Mutating a nanobody against a Bacteroidales AraC family regulator

The most distinctive residue of this site was a glycine in a short loop between helices, where the target offered bare backbone to its partner. The target was an AraC family transcriptional regulator from Bacteroidales, possibly a single domain of it, and the binder was a nanobody (VHH). Every structure and binding effect here was computed, not measured.

Target sequence: MKSNNYAPRVSQEKAQVIIRGLKLLVDEKKYRNPKLSAKQFADELNIDHRLISVVVKREHGMTFPAYVNHYRVRELCKLLRNDNSECSVSVELMALKAGFASRQSMSLAFAKELGTSPSEYRKRFSKKE

Starting nanobody: QVQLVESGGGLAKPGGSLRLSCVATGTSVSKSVAGWYRQAPGKDRELVAEIVIGGSRFYADSVKGRFTISRDDAKNAVYLQMSDLKSEDTAVYYCNIYRGSLASPDGEPADYWGQGTRVTVSS

The two are predicted to dock like this:
Amino acid sequence: MKSNNYAPRVSQEKAQVIIRGLKLLVDEKKYRNPKLSAKQFADELNIDHRLISVVVKREHGMTFPAYVNHYRVRELCKLLRNDNSECSVSVELMALKAGFASRQSMSLAFAKELGTSPSEYRKRFSKKE
Amino acid sequence: QVQLVESGGGLAKPGGSLRLSCVATGTSVSKSVAGWYRQAPGKDRELVAEIVIGGSRFYADSVKGRFTISRDDAKNAVYLQMSDLKSEDTAVYYCNIYRGSLASPDGEPADYWGQGTRVTVSS
């Protein structure tokens, strides 16, 4: 695909700042903060939040909220799969630990990525009594 | 009717590579949680790798960094690339396709298994 003329432009320097910031967002588990937003993320980088959206869409094919929720779902899956020490922990508490601010956003994101509910998914890893 | 056809198993030397394939008919891999399990003689079946609808990949600790799960929606297939094989990887490997209740046409979860493909790693 030719993209050498009039595509939306982010300087290479700013794009690299954002890409490194996204890596830190994942590596440092900043997605666990339920108040994380594109504006907050952009403010921390001293970058216009519109550029966040452009770079995330270009690099990952999704919006920034969807990108963050992808990692929150991934974290929730890990908690649900590894519940030996947390078998008494509710799905709601696990969702909060993963960074979801509401049950509605958690349920929609989880269903989109897994096609099932957290409770149904959890059962797949429970030991048979 | 759902059928899972596994291939790619066989004999490998330590440090070698194999690529397992699982082609599904009768259900959609892209709308499923797809995975690979293995069972060595005298042991319980264990999860090796899993890829969910949204693309997240999960691995058993024993295979992290050596195995890669992937899928091909156009071929309705799931793959396991196995590298740096070790003798403890010797097992029968099973393809698993799980259609969760929220992704199932009739609202019922469904769990499909292949017949297994044998992998033997020996010096």

Numbering runs sequentially along each chain and follows no antibody scheme. At the start, that glycine, target G115, made backbone hydrogen bonds with L102 and A103 in the nanobody's CDR3, while other CDR3 residues reached target E120 and R124. CDR2 covered target E113 and L114 and a helical stretch bearing R74, K78 and R81. Each round was built on the current lead, initially this starting design.

Round 1. With G100T in place, predicted binding fell sharply. G100 in CDR3 had only grazed target G115, T116 and E120, yet the threonine variant could not be placed reliably on the target. The loop may have needed the small size of glycine, or the backbone angles it allows. The starting design remained the lead.

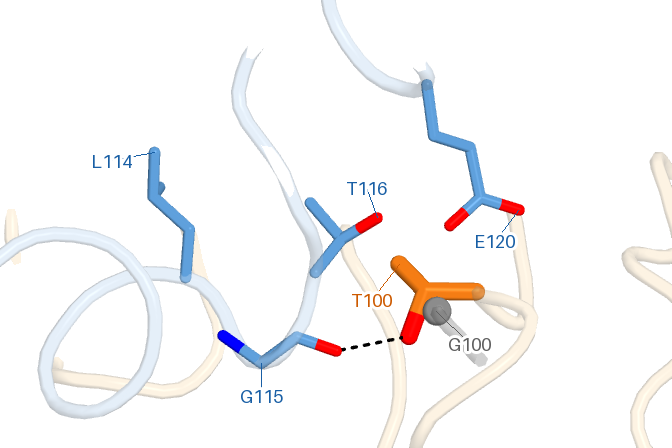
G100T, with the old residue in gray, the new one in orange and target L114, G115, T116 and E120 in blue. The close-ups each come from a single predicted structure, whose polar contacts are dashed; the discussion ignores those that don't recur across predictions.

Round 2. Carrying I53S/S101A, the nanobody was predicted to bind far less readily. I53 in CDR2 had rested against target E113 and L114 and bonded to the E113 backbone, while S101 in CDR3 had hydrogen-bonded to target E120 through both backbone and side chain. No dependable complex emerged. Losing either the hydrophobic bulk or the hydroxyl could have been responsible, and both mutations were dropped.

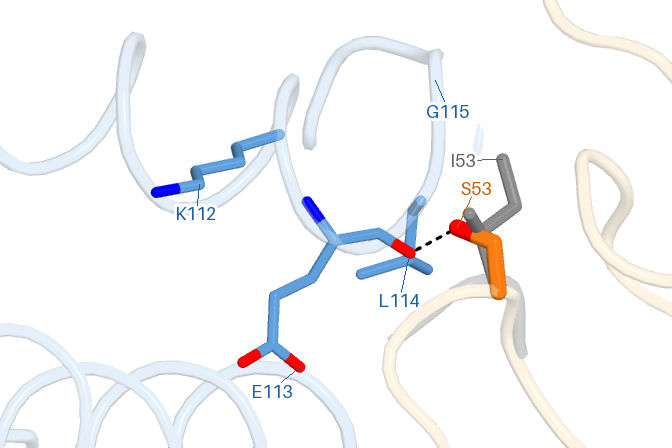
I53S beside target K112, E113, L114 and G115.

Round 3. Against the current lead, the S56I/F58D variant won on predicted affinity. In CDR2, S56 had touched only target R74, whereas isoleucine also reached H70, V73 and E113. Binder F58 had lain across target R74, C77, K78 and R81; aspartate stayed against R74 and K78 and formed salt bridges with K78 and R81. Framework L47 also gained contact with target R81, though binder K64 came close to the like-charged target K78. Fuller packing and an acid facing a basic patch both plausibly helped, and the pair was carried forward.

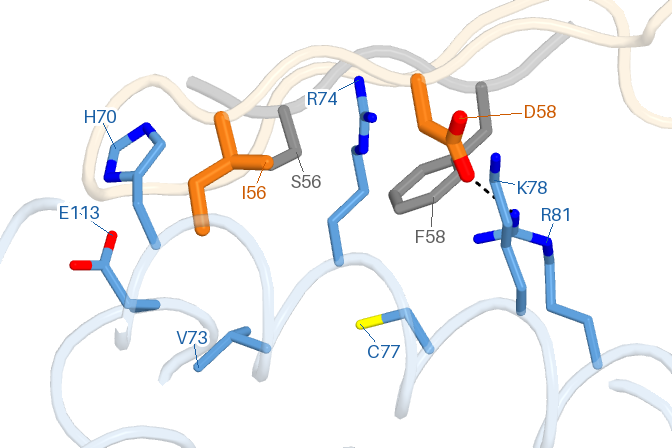
S56I/F58D with target H70, V73, R74, C77, K78, R81 and E113.

Round 4. With G100R, the nanobody's modelled hold on the target loosened drastically. A long, charged side chain replaced the glycine skimming target G115, T116 and E120, and no convincing bound arrangement remained. Arginine might in principle have paired with E120, but lack of room or loop strain probably mattered more. It was discarded.

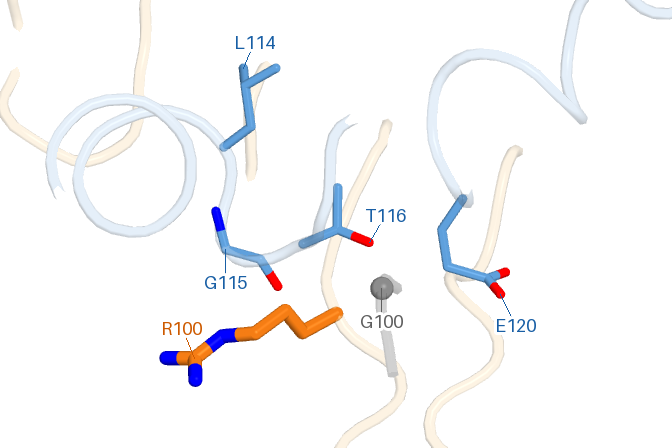
G100R near target L114, G115, T116 and E120.

Round 5. With S101E in place, predicted binding stayed about level. The serine's hydrogen bonds to target E120 gave way to a backbone bond with target G115, plus packing and a hydrogen bond with T116. Elsewhere, binder G54, Y98 and A103 lost hydrogen bonds to target E113, E120 and G115, respectively. Gains and losses apparently cancelled, and the lead kept serine.

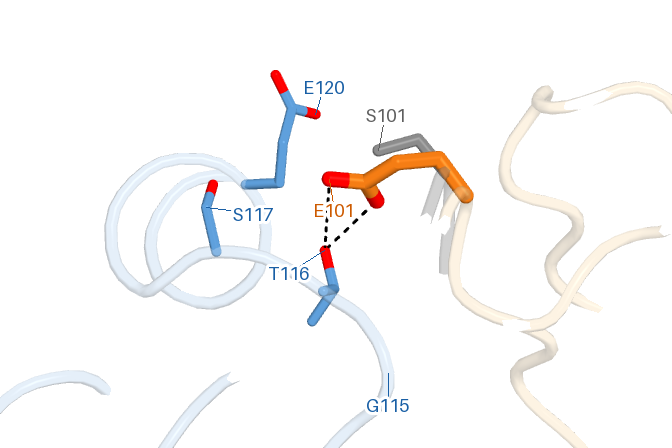
S101E alongside target G115, T116, S117 and E120.

Round 6. Given N96W, the nanobody was expected to bind much less readily. N96 in CDR3 had hydrogen-bonded to target R124, and the tryptophan variant had no trustworthy placement. A large indole ring was probably a poor fit where a compact amide had met the arginine, so asparagine stayed.

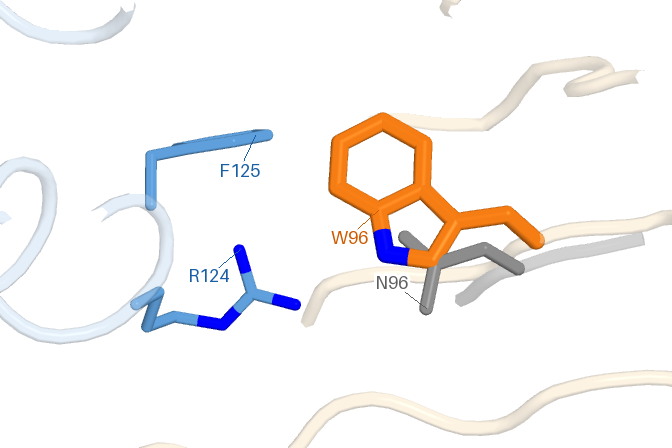
N96W next to target R124 and F125.

Round 7. The R57K/Y98R variant lost heavily to the current lead on predicted affinity. Binder R57 had only brushed target R74, but Y98 had hydrogen-bonded to target T116 and E120 and leaned on T116 and R124. The resulting complex was too uncertain to read. Replacing the ring with a positive charge beside R124 seemed the likelier cause, although neither mutation was tested alone. Neither was kept.

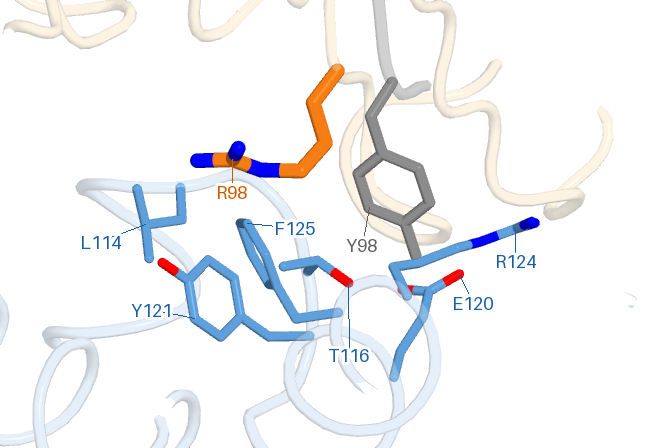
Y98R among target L114, T116, E120, Y121, R124 and F125.

Round 8. With I56A/R57T, the computed grip weakened. Binder I56 had spanned target H70, V73, R74 and E113, while alanine reached only H70. Binder T57 gained a backbone hydrogen bond to target R74, but D58 stopped packing against target K78. The result was consistent with a need for bulk at position 56, without isolating it. The lead was unchanged.

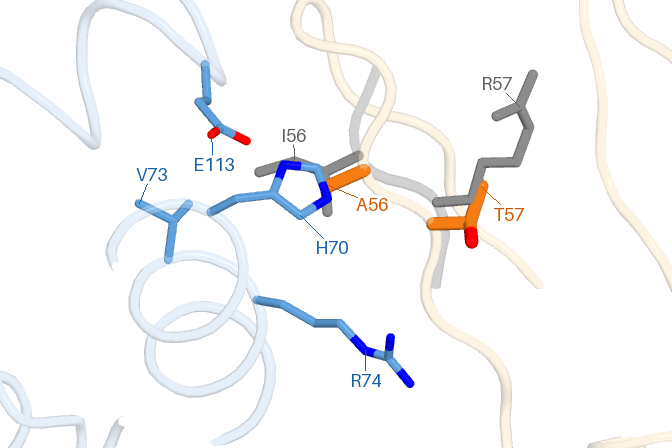
I56A/R57T facing target H70, V73, R74 and E113.

Round 9. With A103F/D111Y in place, predicted binding dropped steeply. In CDR3, A103 had bonded to the backbone of target G115, and D111 had formed a salt bridge with target R124. The variant could not be positioned with confidence. The missing charge, the added aromatic bulk or both could have explained this, and the pair was rejected.

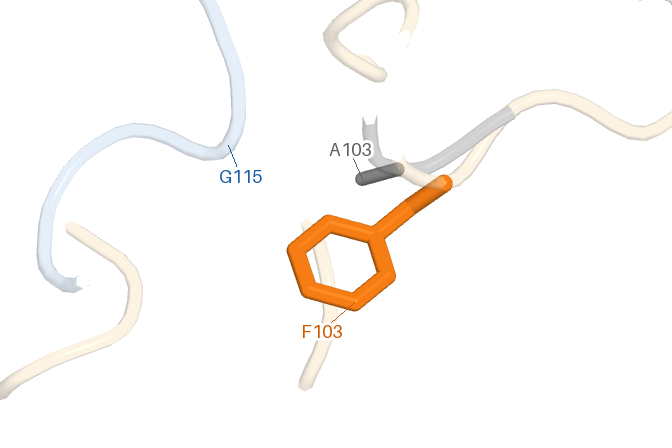
A103F beside target G115.

Round 10. Bearing G100S/L102I, the nanobody bound far less readily in the prediction. Binder L102 had nestled against target A111, G115 and T116 with a backbone bond to G115, while G100 had only skirted the target loop. No reliable complex was found. Either a side chain at 100 or branching nearer the backbone at 102 may have disturbed this close fit. Both were dropped.

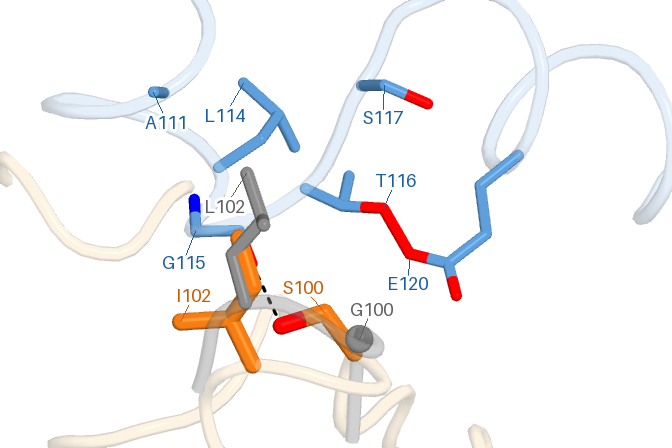
G100S/L102I with target A111, L114, G115, T116, S117 and E120.

Round 11. Against the current lead, G54R roughly tied on predicted affinity. G54 in CDR2 had used its backbone to hydrogen-bond with target E113. Arginine instead lay against target K112 and E113, bringing its positive charge near that of K112. The added packing seemed to be offset by repulsion and lost bonds, and glycine was retained.

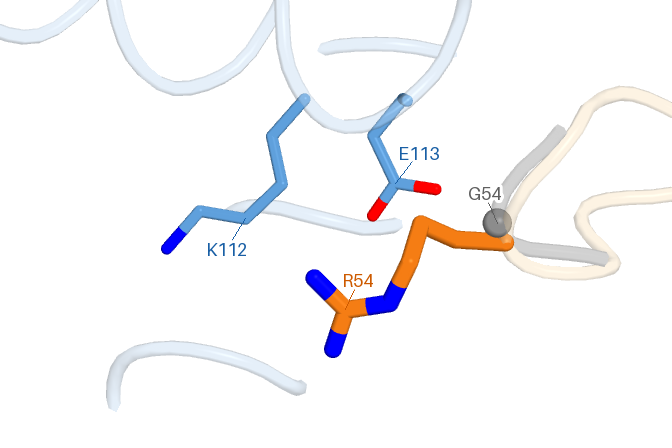
G54R next to target K112 and E113.

Round 12. With V52T, the nanobody's predicted hold tightened. V52 in CDR2 had sat against target E113 and L114. Threonine, nearly the same shape, kept the L114 contact and added a hydrogen bond to E113, which probably suited a spot bordered by both a leucine and an acid. Binder S101 also gained a backbone bond to target G115, while G54 lost its bond to the target E113 backbone. V52T joined S56I/F58D in the lead.

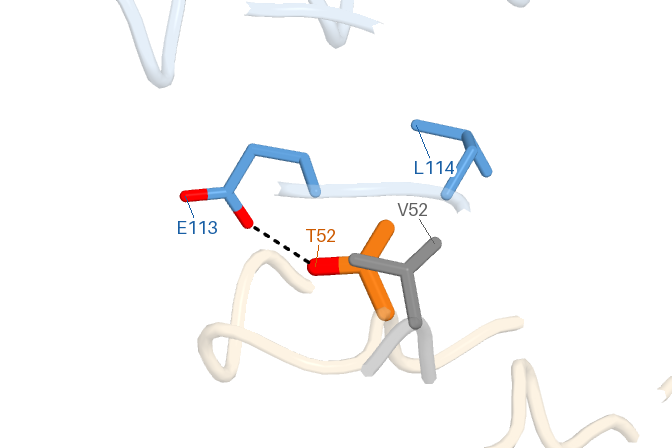
V52T against target E113 and L114.

Round 13. With D58F/P109S in place, computed binding fell. The restored phenylalanine covered target R74, C77, K78 and R81 but gave up the salt bridges. In CDR3, P109 had rested on target E120, which serine hardly reached. Framework Y37 and L47 also lost contact with target F125 and R81, respectively. Either mutation could have contributed, and neither was carried forward.

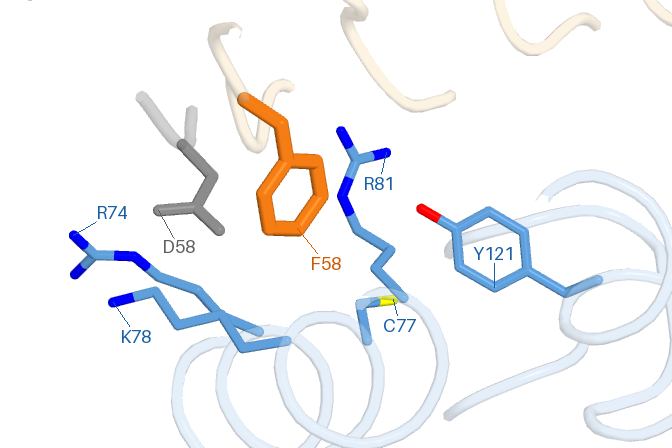
D58F with target R74, C77, K78, R81 and Y121.

Round 14. Carrying D58W, the nanobody was predicted to bind less readily. Aspartate had touched target R74 and K78 and paired with the charges of K78 and R81, whereas tryptophan contacted only R81. Binder K64 was no longer close to target K78, but that relief was evidently not enough. This basic patch appeared to reward charge over size, and D58 stayed.

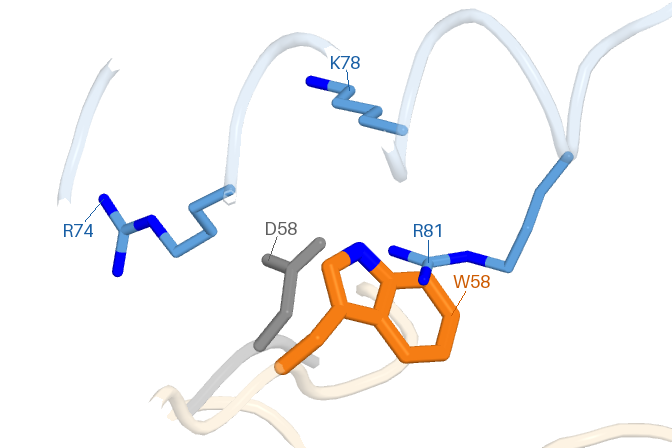
D58W facing target R74, K78 and R81.

Round 15. Against the current lead, D58N/N96V lost by a wide margin on predicted affinity. Binder N58 made no salt bridges and scarcely met target R74, while V96 lost the hydrogen bond to target R124 and found no lasting partner. The nanobody shifted, losing contacts that included its I53 against target L114. Weakening polar anchors in CDR2 and CDR3 together may have let it slide. The pair was discarded.

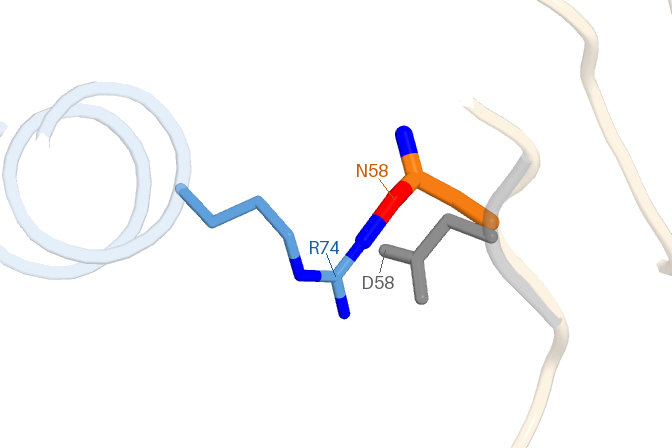
D58N near target R74, with the old binder overlaid on the new pose.

Round 16. With E50Q/D58S, the modelled hold loosened. Glutamine at binder position 50 preserved the hydrogen bond to target Y121 but lost the salt bridge with R81. Serine at 58 also forfeited salt bridges and only grazed target R74 and R81. Leaving the basic patch without these acidic partners was the likely cost, and the lead kept both.

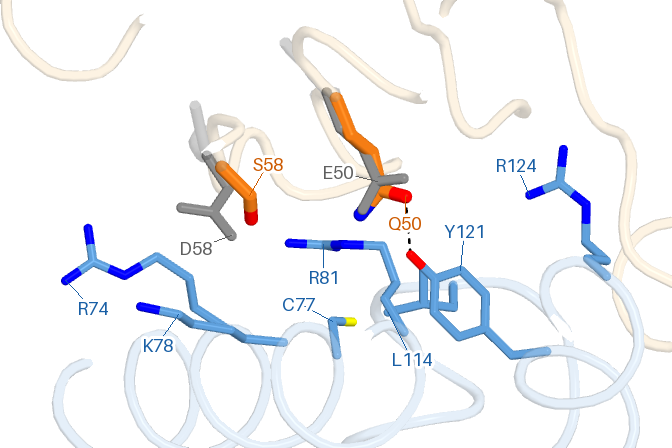
E50Q/D58S among target R74, K78, R81, Y121 and nearby residues.

Round 17. With G100T in place, now on the lead containing V52T/S56I/F58D, predicted binding fell. This time the complex could be read: where glycine had made only glancing contact, threonine pressed against target G115 and T116 and hydrogen-bonded to the G115 backbone. Meanwhile, binder T52 and G54 switched their hydrogen bonds from the side chain of target E113 to its backbone, and I53 stopped packing against it. The local gain may have come at the expense of CDR2, though the contacts did not settle this. Glycine stayed.

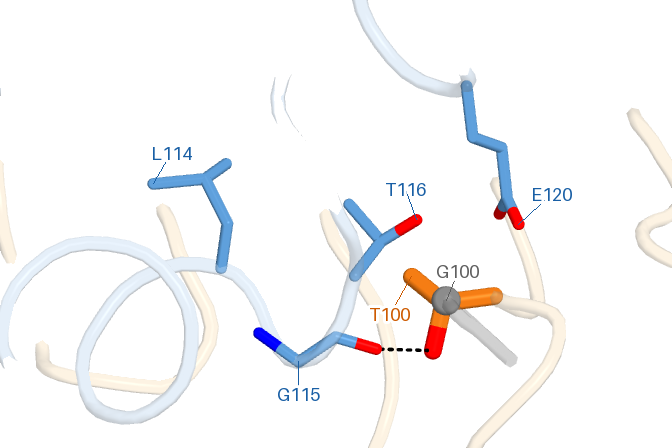
G100T beside target L114, G115, T116 and E120.

Round 18. Given D58F alone, the nanobody was expected to bind less readily. Phenylalanine again spread over target R74, C77, K78 and R81 without salt bridges, and framework Y37 and L47 again lost their contacts with target F125 and R81. This isolated position 58: aspartate outperformed the original residue even with I56 present, probably through charge pairing. The mutation was not kept.

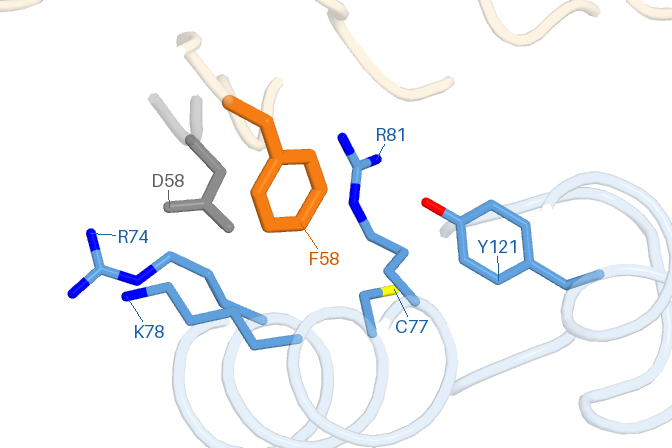
D58F alongside target R74, C77, K78, R81 and Y121.

The best design overall was the lead from round 12, V52T/S56I/F58D, with all its mutations in CDR2. Its predicted binding was far better than that of the start, and its interface was modelled with confidence.

Final nanobody: QVQLVESGGGLAKPGGSLRLSCVATGTSVSKSVAGWYRQAPGKDRELVAEITIGGIRDYADSVKGRFTISRDDAKNAVYLQMSDLKSEDTAVYYCNIYRGSLASPDGEPADYWGQGTRVTVSS

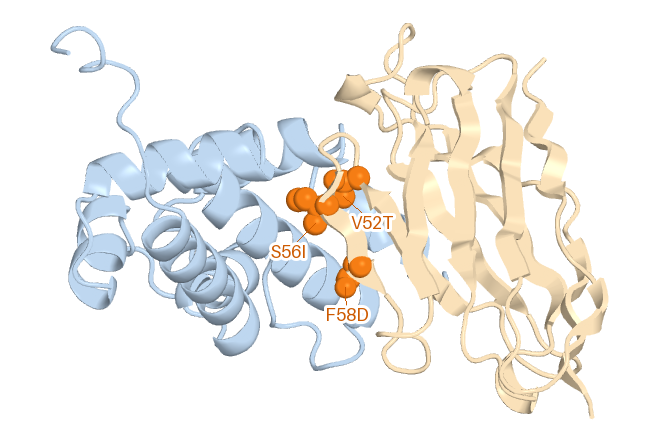
The whole final complex, with the target in pale blue, the binder in pale orange and the side chains changed by V52T/S56I/F58D as orange spheres.

For a binder against this target, the predictions favored a CDR2 matched to the local chemistry. Acids at binder positions 50 and 58 suited target R81, with D58 also pairing with K78. Aromatics at 58 fared worse, as did neutral polar residues, though those were only tried in pairs. Threonine at 52 served both target E113 and L114. Isoleucine at 53 and 56 supplied hydrophobic packing, again on the evidence of paired mutations.

In CDR3, the predictions favored keeping the original fit: glycine at 100, the backbone of residues 101 to 103 against target G115, and a compact polar N96 at target R124. Paired mutations also suggested preserving aromatic Y98, leucine at 102 and acidic D111. Binder positions 54 and 101 each accepted a long, charged side chain without benefit. The changes to avoid were adding a side chain at 100, putting bulk at 96, and removing the acids that faced the target's lysine and arginines.